# Designing an antibody against a MOSC domain protein

The target is a MOSC domain-containing protein from an Acidimicrobiia bacterium.

Target sequence: MAHVTGIHISEDTWPGRPHSVEEVEAIAGQGLVGDRKFGARRQISIVSTEELDEAAAKLGDAIPMGSTRRQITISEGRFTREPGSAIRLGDVVVEVAGDCSPCDEMEESVGPGARAALVQLGGVVGAIVEGGVIRVGDPVEFE

Starting antibody Fv, numbered sequentially along each chain: VH: EVQLVESGGGLVKPGGSLKLSCTASGFTFSKSWMSWVRQTPEKRLEWVAFILTDDDNPYYPDTVKGRFTISRDNAENTLYLQMSSLKSEDTAIYYCARSTPSSLDYWGLGTTLTVSS VL: DIQMTQSPSSLSASLGGRVTITCKASQDIRDVLAWYQHKPGKGPRLLIHYVYYLLPGIPSRFSGSGSGRDYSFSISNLEPEDVATYYCLQTLEDDSFGAGTKLELK

Co-folded model of the target and the binder:
Amino acid sequence: MAHVTGIHISEDTWPGRPHSVEEVEAIAGQGLVGDRKFGARRQISIVSTEELDEAAAKLGDAIPMGSTRRQITISEGRFTREPGSAIRLGDVVVEVAGDCSPCDEMEESVGPGARAALVQLGGVVGAIVEGGVIRVGDPVEFE
Amino acid sequence: EVQLVESGGGLVKPGGSLKLSCTASGFTFSKSWMSWVRQTPEKRLEWVAFILTDDDNPYYPDTVKGRFTISRDNAENTLYLQMSSLKSEDTAIYYCARSTPSSLDYWGLGTTLTVSS
Amino acid sequence: DIQMTQSPSSLSASLGGRVTITCKASQDIRDVLAWYQHKPGKGPRLLIHYVYYLLPGIPSRFSGSGSGRDYSFSISNLEPEDVATYYCLQTLEDDSFGAGTKLELK
């Protein structure tokens, strides 16, 4: 059963570092309170430990939680990445926009080779369609 | 069926003002993001405004910032574009479109603004 | 600002043929790219979003591909209803469209 294993919030864009929190308020149509993406079109990113473990194997090195700059880490699951699919995080519902493709800022954060290792393994981005509070330990459902 | 119907276009002199409206049906307007996009006489498409689910988060390109104001009335399922200090280069067909995180998935038929002396 | 360079500006092709239109972004747009069909007197119609996902009801003879800065859109087995102007759109930052490609039959 998938569950939220980490929440990382950053008030600033790169090179600002995300910090770990135990919970975050998610506002429908707007984003995660206190995060740099609040008010953006793609408001929330979700990555899974299952996909990150595969990426770490390709990289030949660890990928620390939060180093990819994705806000929500979940324990397991592989994303379909199709726009319009939904992910439930406790009471919060996220509409997937698509793949959270790796970028140069993410590679600077994780380390050399990370961009290639995270192709199709770096999670998804989306928007909040039902708000609430996301907490570490919350159940995750793919809908 | 999703429907978006624009209105309020017309002929305006340079420096004038005009307010466009877009009525929406067939979806939950209050939970949807909306955009205005215009097509110039040269057939180019240009984004001119974007708004999240309420009036607190409007976005504009520099070309219209300070002159255009996007707003919405969720009780009336209506999107607005208030335009002022109009210029000849604002002449276009103006479309209302529903925004998703990845695209503009439904558009109206447009309403025409002509800015001419 | 992300600029989208769309090529060609116009093209003519025969019924049953194949055409390809390209868009190049001024920077990596992370696959946040859509393709639209626009006919006079109508609103633009979304065909493809996120590079290659067809919208419901769009025939499979339409396709998209690409990554990073370089994206392509193809129509195979051209039909008369495909006469239109086609646009790419990026929505990663401050939505911007390609200049359009006018498709005509010859």

All structures and binding outcomes here are computed predictions, and none has been measured in an experiment.

## The loops facing G29 and R41

What happens when the starting design takes heavy-chain T53N + light-chain T91I? The pair is predicted to boost binding and becomes the current lead. In CDR-H2, T53 only grazes target residues A28, G29 and Q30, whereas the longer N53 lies against G29 and hydrogen-bonds to Q30 and the A28 backbone. In CDR-L3, I91 keeps threonine's contact with target R41 and its backbone hydrogen bond to R42. The new amide bonds are a plausible source of the gain, though this round cannot separate the changes.

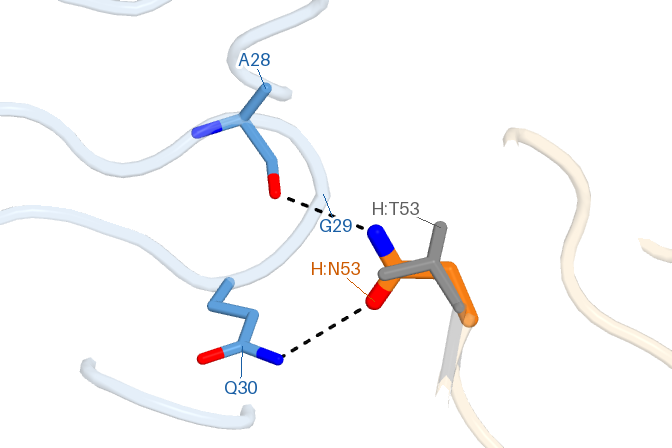
Heavy-chain T53N beside target A28, G29 and Q30, with the old side chain gray, the new one orange and target residues blue. The close-ups each come from a single predicted structure, whose polar contacts are dashed; the description keeps to bonds found in a majority of the models.

How does the current lead respond to heavy-chain F50P + light-chain D28E? Computed binding goes down sharply, and both changes are dropped. Proline loses the contact that the F50 ring makes with target R41, and heavy-chain W33 shifts from target G29, Q43 and A127 toward G39 and A40. In CDR-L1, E28 preserves the salt bridge to target R115 but comes close to the like-charged D104. Lost packing, charge repulsion or both could be responsible.

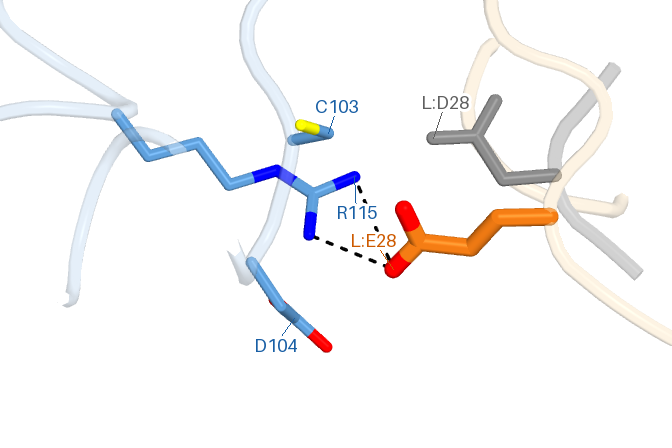
Light-chain D28E with target C103, D104 and R115.

Does heavy-chain T100V, which swaps a hydroxyl for a methyl in CDR-H3, make a difference? It comes out far behind in the prediction and is discarded. Either residue only brushes target R41, and heavy-chain S99 even gains a hydrogen bond to that arginine, so the contacts do not explain the drop.

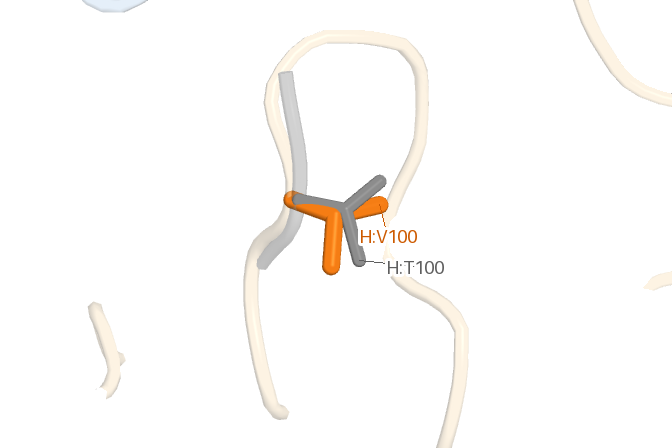
Heavy-chain T100V, with no target residue close enough to be drawn.

## CDR-L2 and the patch around P83

What does light-chain Y50L do? It is predicted to be neutral, so the current lead keeps Y50. Tyrosine covers target P83, A97 and G98 and hydrogen-bonds to the D99 backbone, while leucine retains only P83. Elsewhere, heavy-chain S99 and P101 gain contacts with target R41, and light-chain V32 meets R42, which may offset the loss.

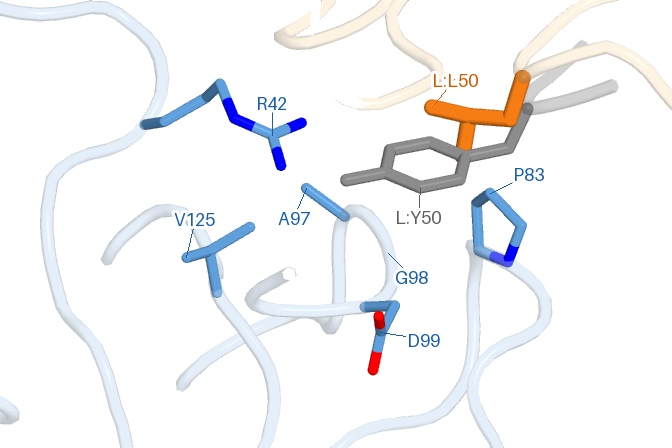
Light-chain Y50L among target R42, P83, A97, G98, D99 and V125.

And what of light-chain Y50R? The predicted effect is strongly negative, and Y50 stays. The model cannot place this variant on the target with confidence, so there are no new contacts to inspect. Since tyrosine and leucine both serve, a reasonable inference is that the largely nonpolar patch at target P83 and A97 suits an uncharged, hydrophobic side chain better than a charged one.

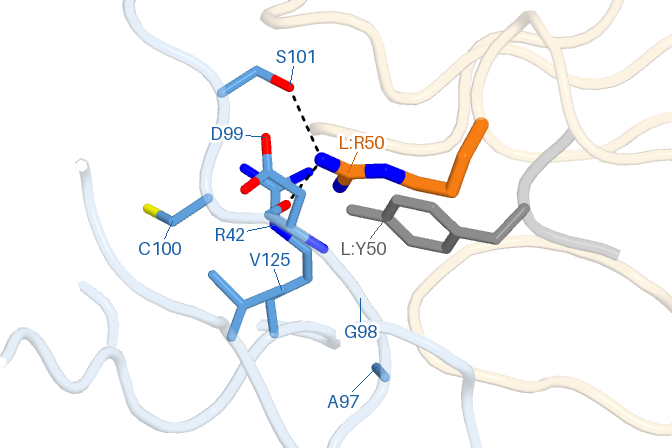
Light-chain Y50R among target R42, A97, G98, D99, C100, S101 and V125.

## Around target G39 and P83

How does heavy-chain L52M fare in CDR-H2? It is predicted to diminish binding greatly and is set aside. Leucine rests against target G39, and the longer methionine reaches A40 as well. However, neighboring heavy-chain N53 loses its contact with target G29 and its hydrogen bond to Q30. The extra reach seems to come at the expense of the residue next door.

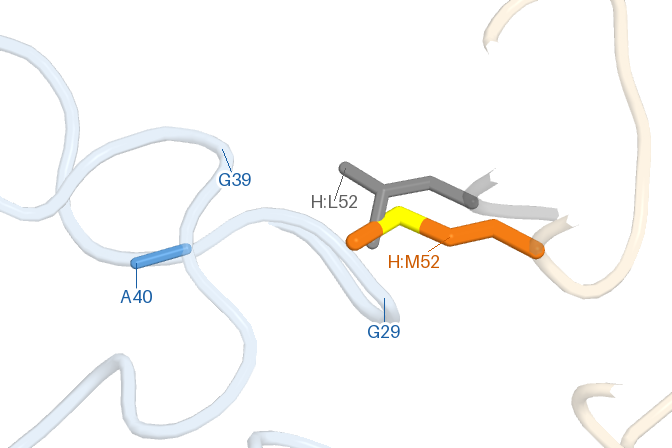
Heavy-chain L52M near target G29, G39 and A40.

What follows from heavy-chain S102P + light-chain Y53F? Computed binding falls steeply, and neither change is kept. In the current lead, S102 skims target P83 and A97, while Y53 lies against E82 and P83. The variant yields no reliable bound structure. Proline restricts the CDR-H3 backbone and phenylalanine lacks tyrosine's hydroxyl, but the result cannot be assigned to either.

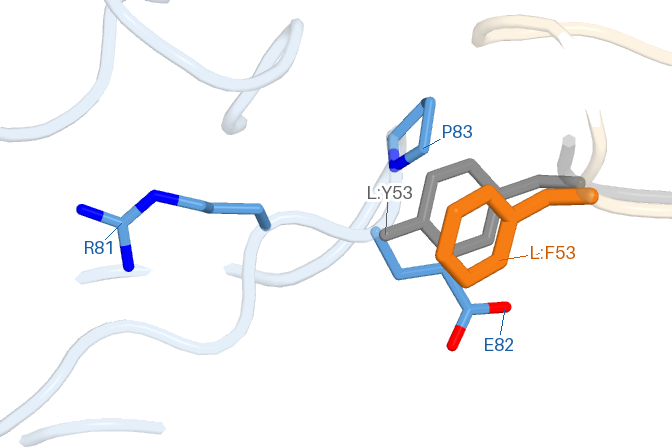
Light-chain Y53F near target R81, E82 and P83, with the variant laid onto the earlier design's pose.

## CDR-L3 beside R41 and R42

Where does light-chain D95Q leave the design? It ends up far behind in the prediction, so D95 remains. Aspartate forms a salt bridge with target R41, and with glutamine the placement of the antibody becomes uncertain. Glutamine is both uncharged and longer, and this round alone cannot show which difference matters.

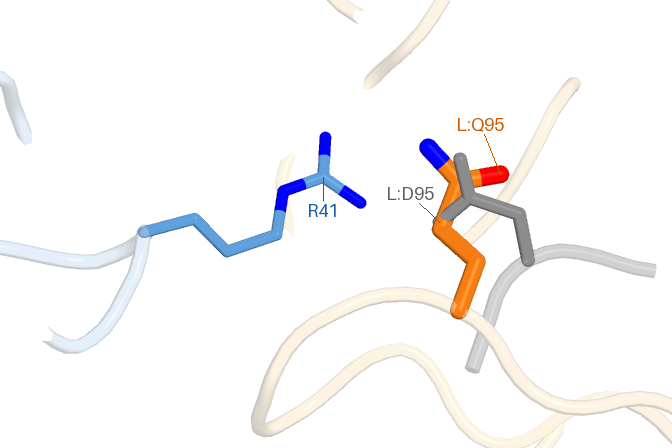
Light-chain D95Q beside target R41.

What about light-chain L92N, in the same loop? This change is predicted to be beneficial and joins the current lead. Both residues hydrogen-bond to target R42 through their backbone, and the new contact comes from light-chain V32, which now lies against R42. A polar side chain at position 92 may let the loops settle more closely around the arginine, so the benefit could be indirect.

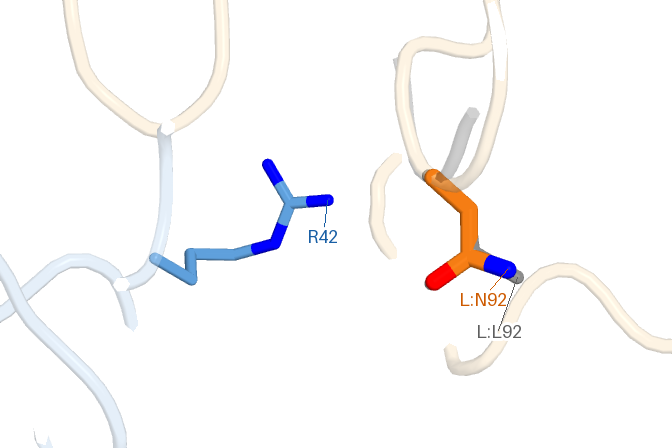
Light-chain L92N beside target R42.

## CDR-H3 and the CDR1 loops

What is the effect of heavy-chain S102I + light-chain R30H? Computed binding goes down, and the pair is left out. Isoleucine sits more firmly on target P83 and A97 than serine, but light-chain H49 loses P83 and light-chain Y50 loses A97, as though they were crowded out. In CDR-L1, histidine removes the like-charge pairing of R30 with target R70. It still touches target S101, yet gives up the hydrogen bonds to that residue and the contact with C103. Either trade might account for the decline.

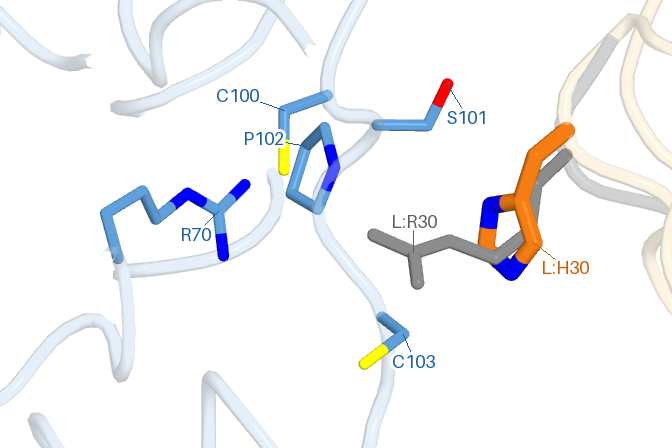
Light-chain R30H among target R70, C100, S101, P102 and C103.

How does heavy-chain W33F play out in CDR-H1? It comes out ahead in the prediction and is carried into the current lead. Phenylalanine retains tryptophan's contacts with target G29, R41 and A127, while giving up Q43 and a hydrogen bond to the G29 backbone. Light-chain R30 also loses a hydrogen bond to target S101. In return, heavy-chain P101 reaches target E95, and heavy-chain S102 settles against A97 and hydrogen-bonds to its backbone. The smaller ring may give CDR-H3 room to seat more closely.

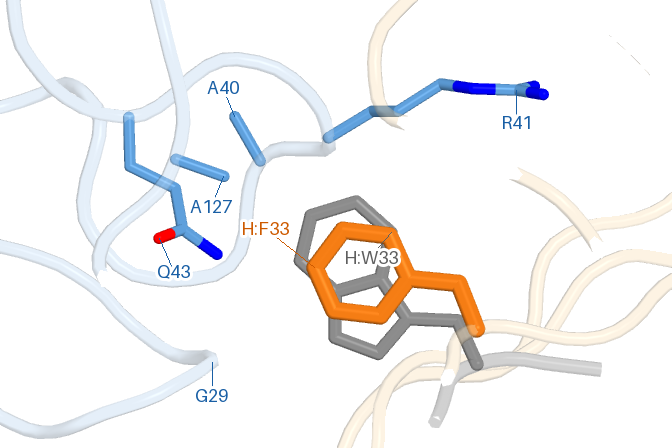
Heavy-chain W33F among target G29, A40, R41, Q43 and A127.

## Light-chain positions facing R41

How does light-chain D95T compare with the current lead? Computed binding is about level, and D95 is retained. Threonine makes only glancing contact with target R41, so the salt bridge disappears, as does a hydrogen bond from light-chain Y53 to the target T80 backbone. The negative charge therefore looks dispensable in this design. Glutamine's earlier result may reflect its length, although it was tried before L92N and W33F were in place.

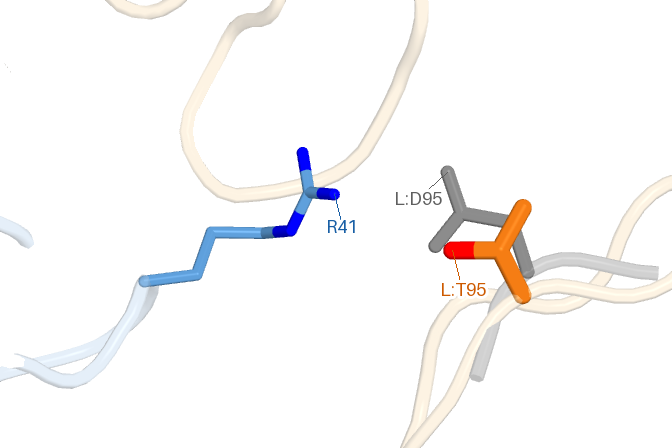
Light-chain D95T beside target R41.

What comes of light-chain I91Y? It is predicted to be strongly deleterious and is not adopted. Tyrosine keeps the backbone hydrogen bond to target R42 but loses isoleucine's contact with R41. The heavy chain loosens too: D54 loses its hydrogen bond to target Q30, P101 leaves E95, and S102 loses its bond to the A97 backbone. The ring is probably too bulky here and shifts the whole fit.

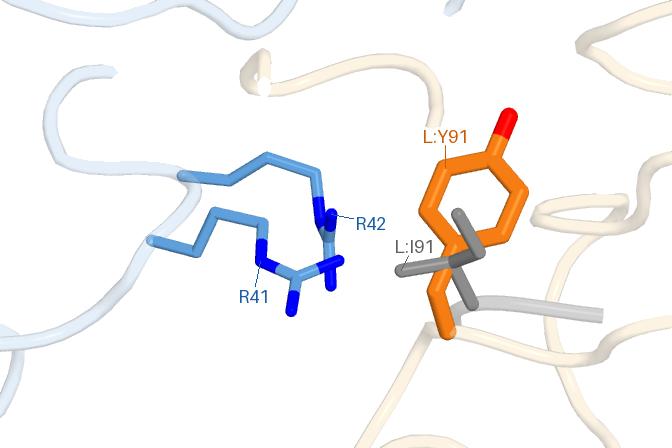
Light-chain I91Y beside target R41 and R42.

What if light-chain I91T restores the starting residue? The predicted effect is neutral, and the current lead keeps I91. Threonine makes the same contacts with target R41 and R42. Heavy-chain P101 gains a backbone hydrogen bond to R41, while heavy-chain S102 loses its bond to A97. A compact, branched side chain seems sufficient, which suggests that heavy-chain T53N supplied the first round's gain, though the surrounding design has since changed.

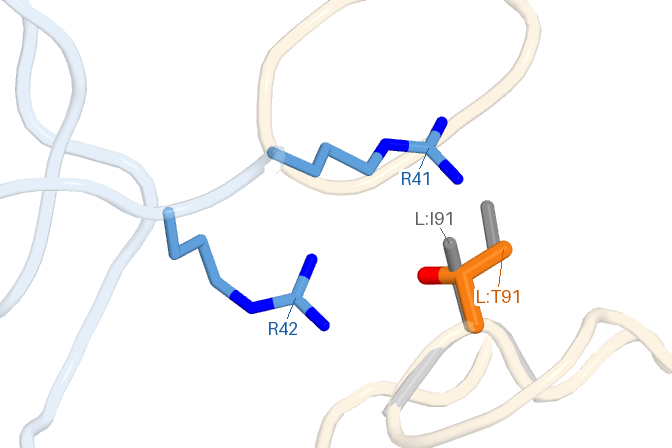
Light-chain I91T beside target R41 and R42.

## The whole interface

The best design carries heavy-chain W33F + T53N and light-chain T91I + L92N. It comes out far ahead of the start in the prediction, and its interface is modelled with confidence.

Final sequence: VH: EVQLVESGGGLVKPGGSLKLSCTASGFTFSKSFMSWVRQTPEKRLEWVAFILNDDDNPYYPDTVKGRFTISRDNAENTLYLQMSSLKSEDTAIYYCARSTPSSLDYWGLGTTLTVSS VL: DIQMTQSPSSLSASLGGRVTITCKASQDIRDVLAWYQHKPGKGPRLLIHYVYYLLPGIPSRFSGSGSGRDYSFSISNLEPEDVATYYCLQINEDDSFGAGTKLELK

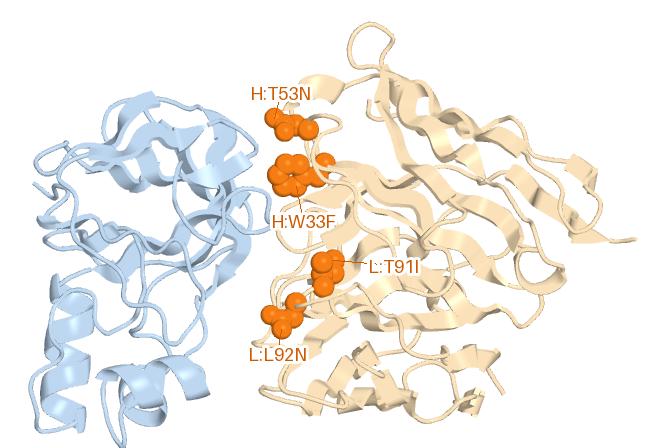
The final complex, with the target pale blue, the binder pale orange and side chains that differ from the start shown as orange spheres.

The predictions favor a binder that closely surrounds target R41 and R42. Heavy-chain F33 and F50 lay aromatic rings against R41, while heavy-chain P101 and light-chain positions 91 and 92 hydrogen-bond to R42 through their backbones. Phenylalanine is preferred to tryptophan at heavy-chain 33, and asparagine to leucine at light-chain 92. Short side chains suit light-chain 91 (isoleucine or threonine) and 95 (aspartate or threonine).

Around that center, the predictions favor hydrogen-bonding partners for target A28 and Q30, supplied by heavy-chain N53 and D54, with leucine at heavy-chain 52 against G39. The P83 and A97 patch suits tyrosine or leucine at light-chain 50. Heavy-chain T100 is worth preserving, though the reason is unclear.

The predictions disfavor tyrosine at light-chain 91, glutamine at light-chain 95, arginine at light-chain 50, methionine at heavy-chain 52 and valine at heavy-chain 100. Proline at heavy-chain 50 or 102 and isoleucine at heavy-chain 102 also warrant caution, though each was tried only alongside another change. Overall, computed binding favors side chains that leave their neighbors well seated over those that simply reach more of the target.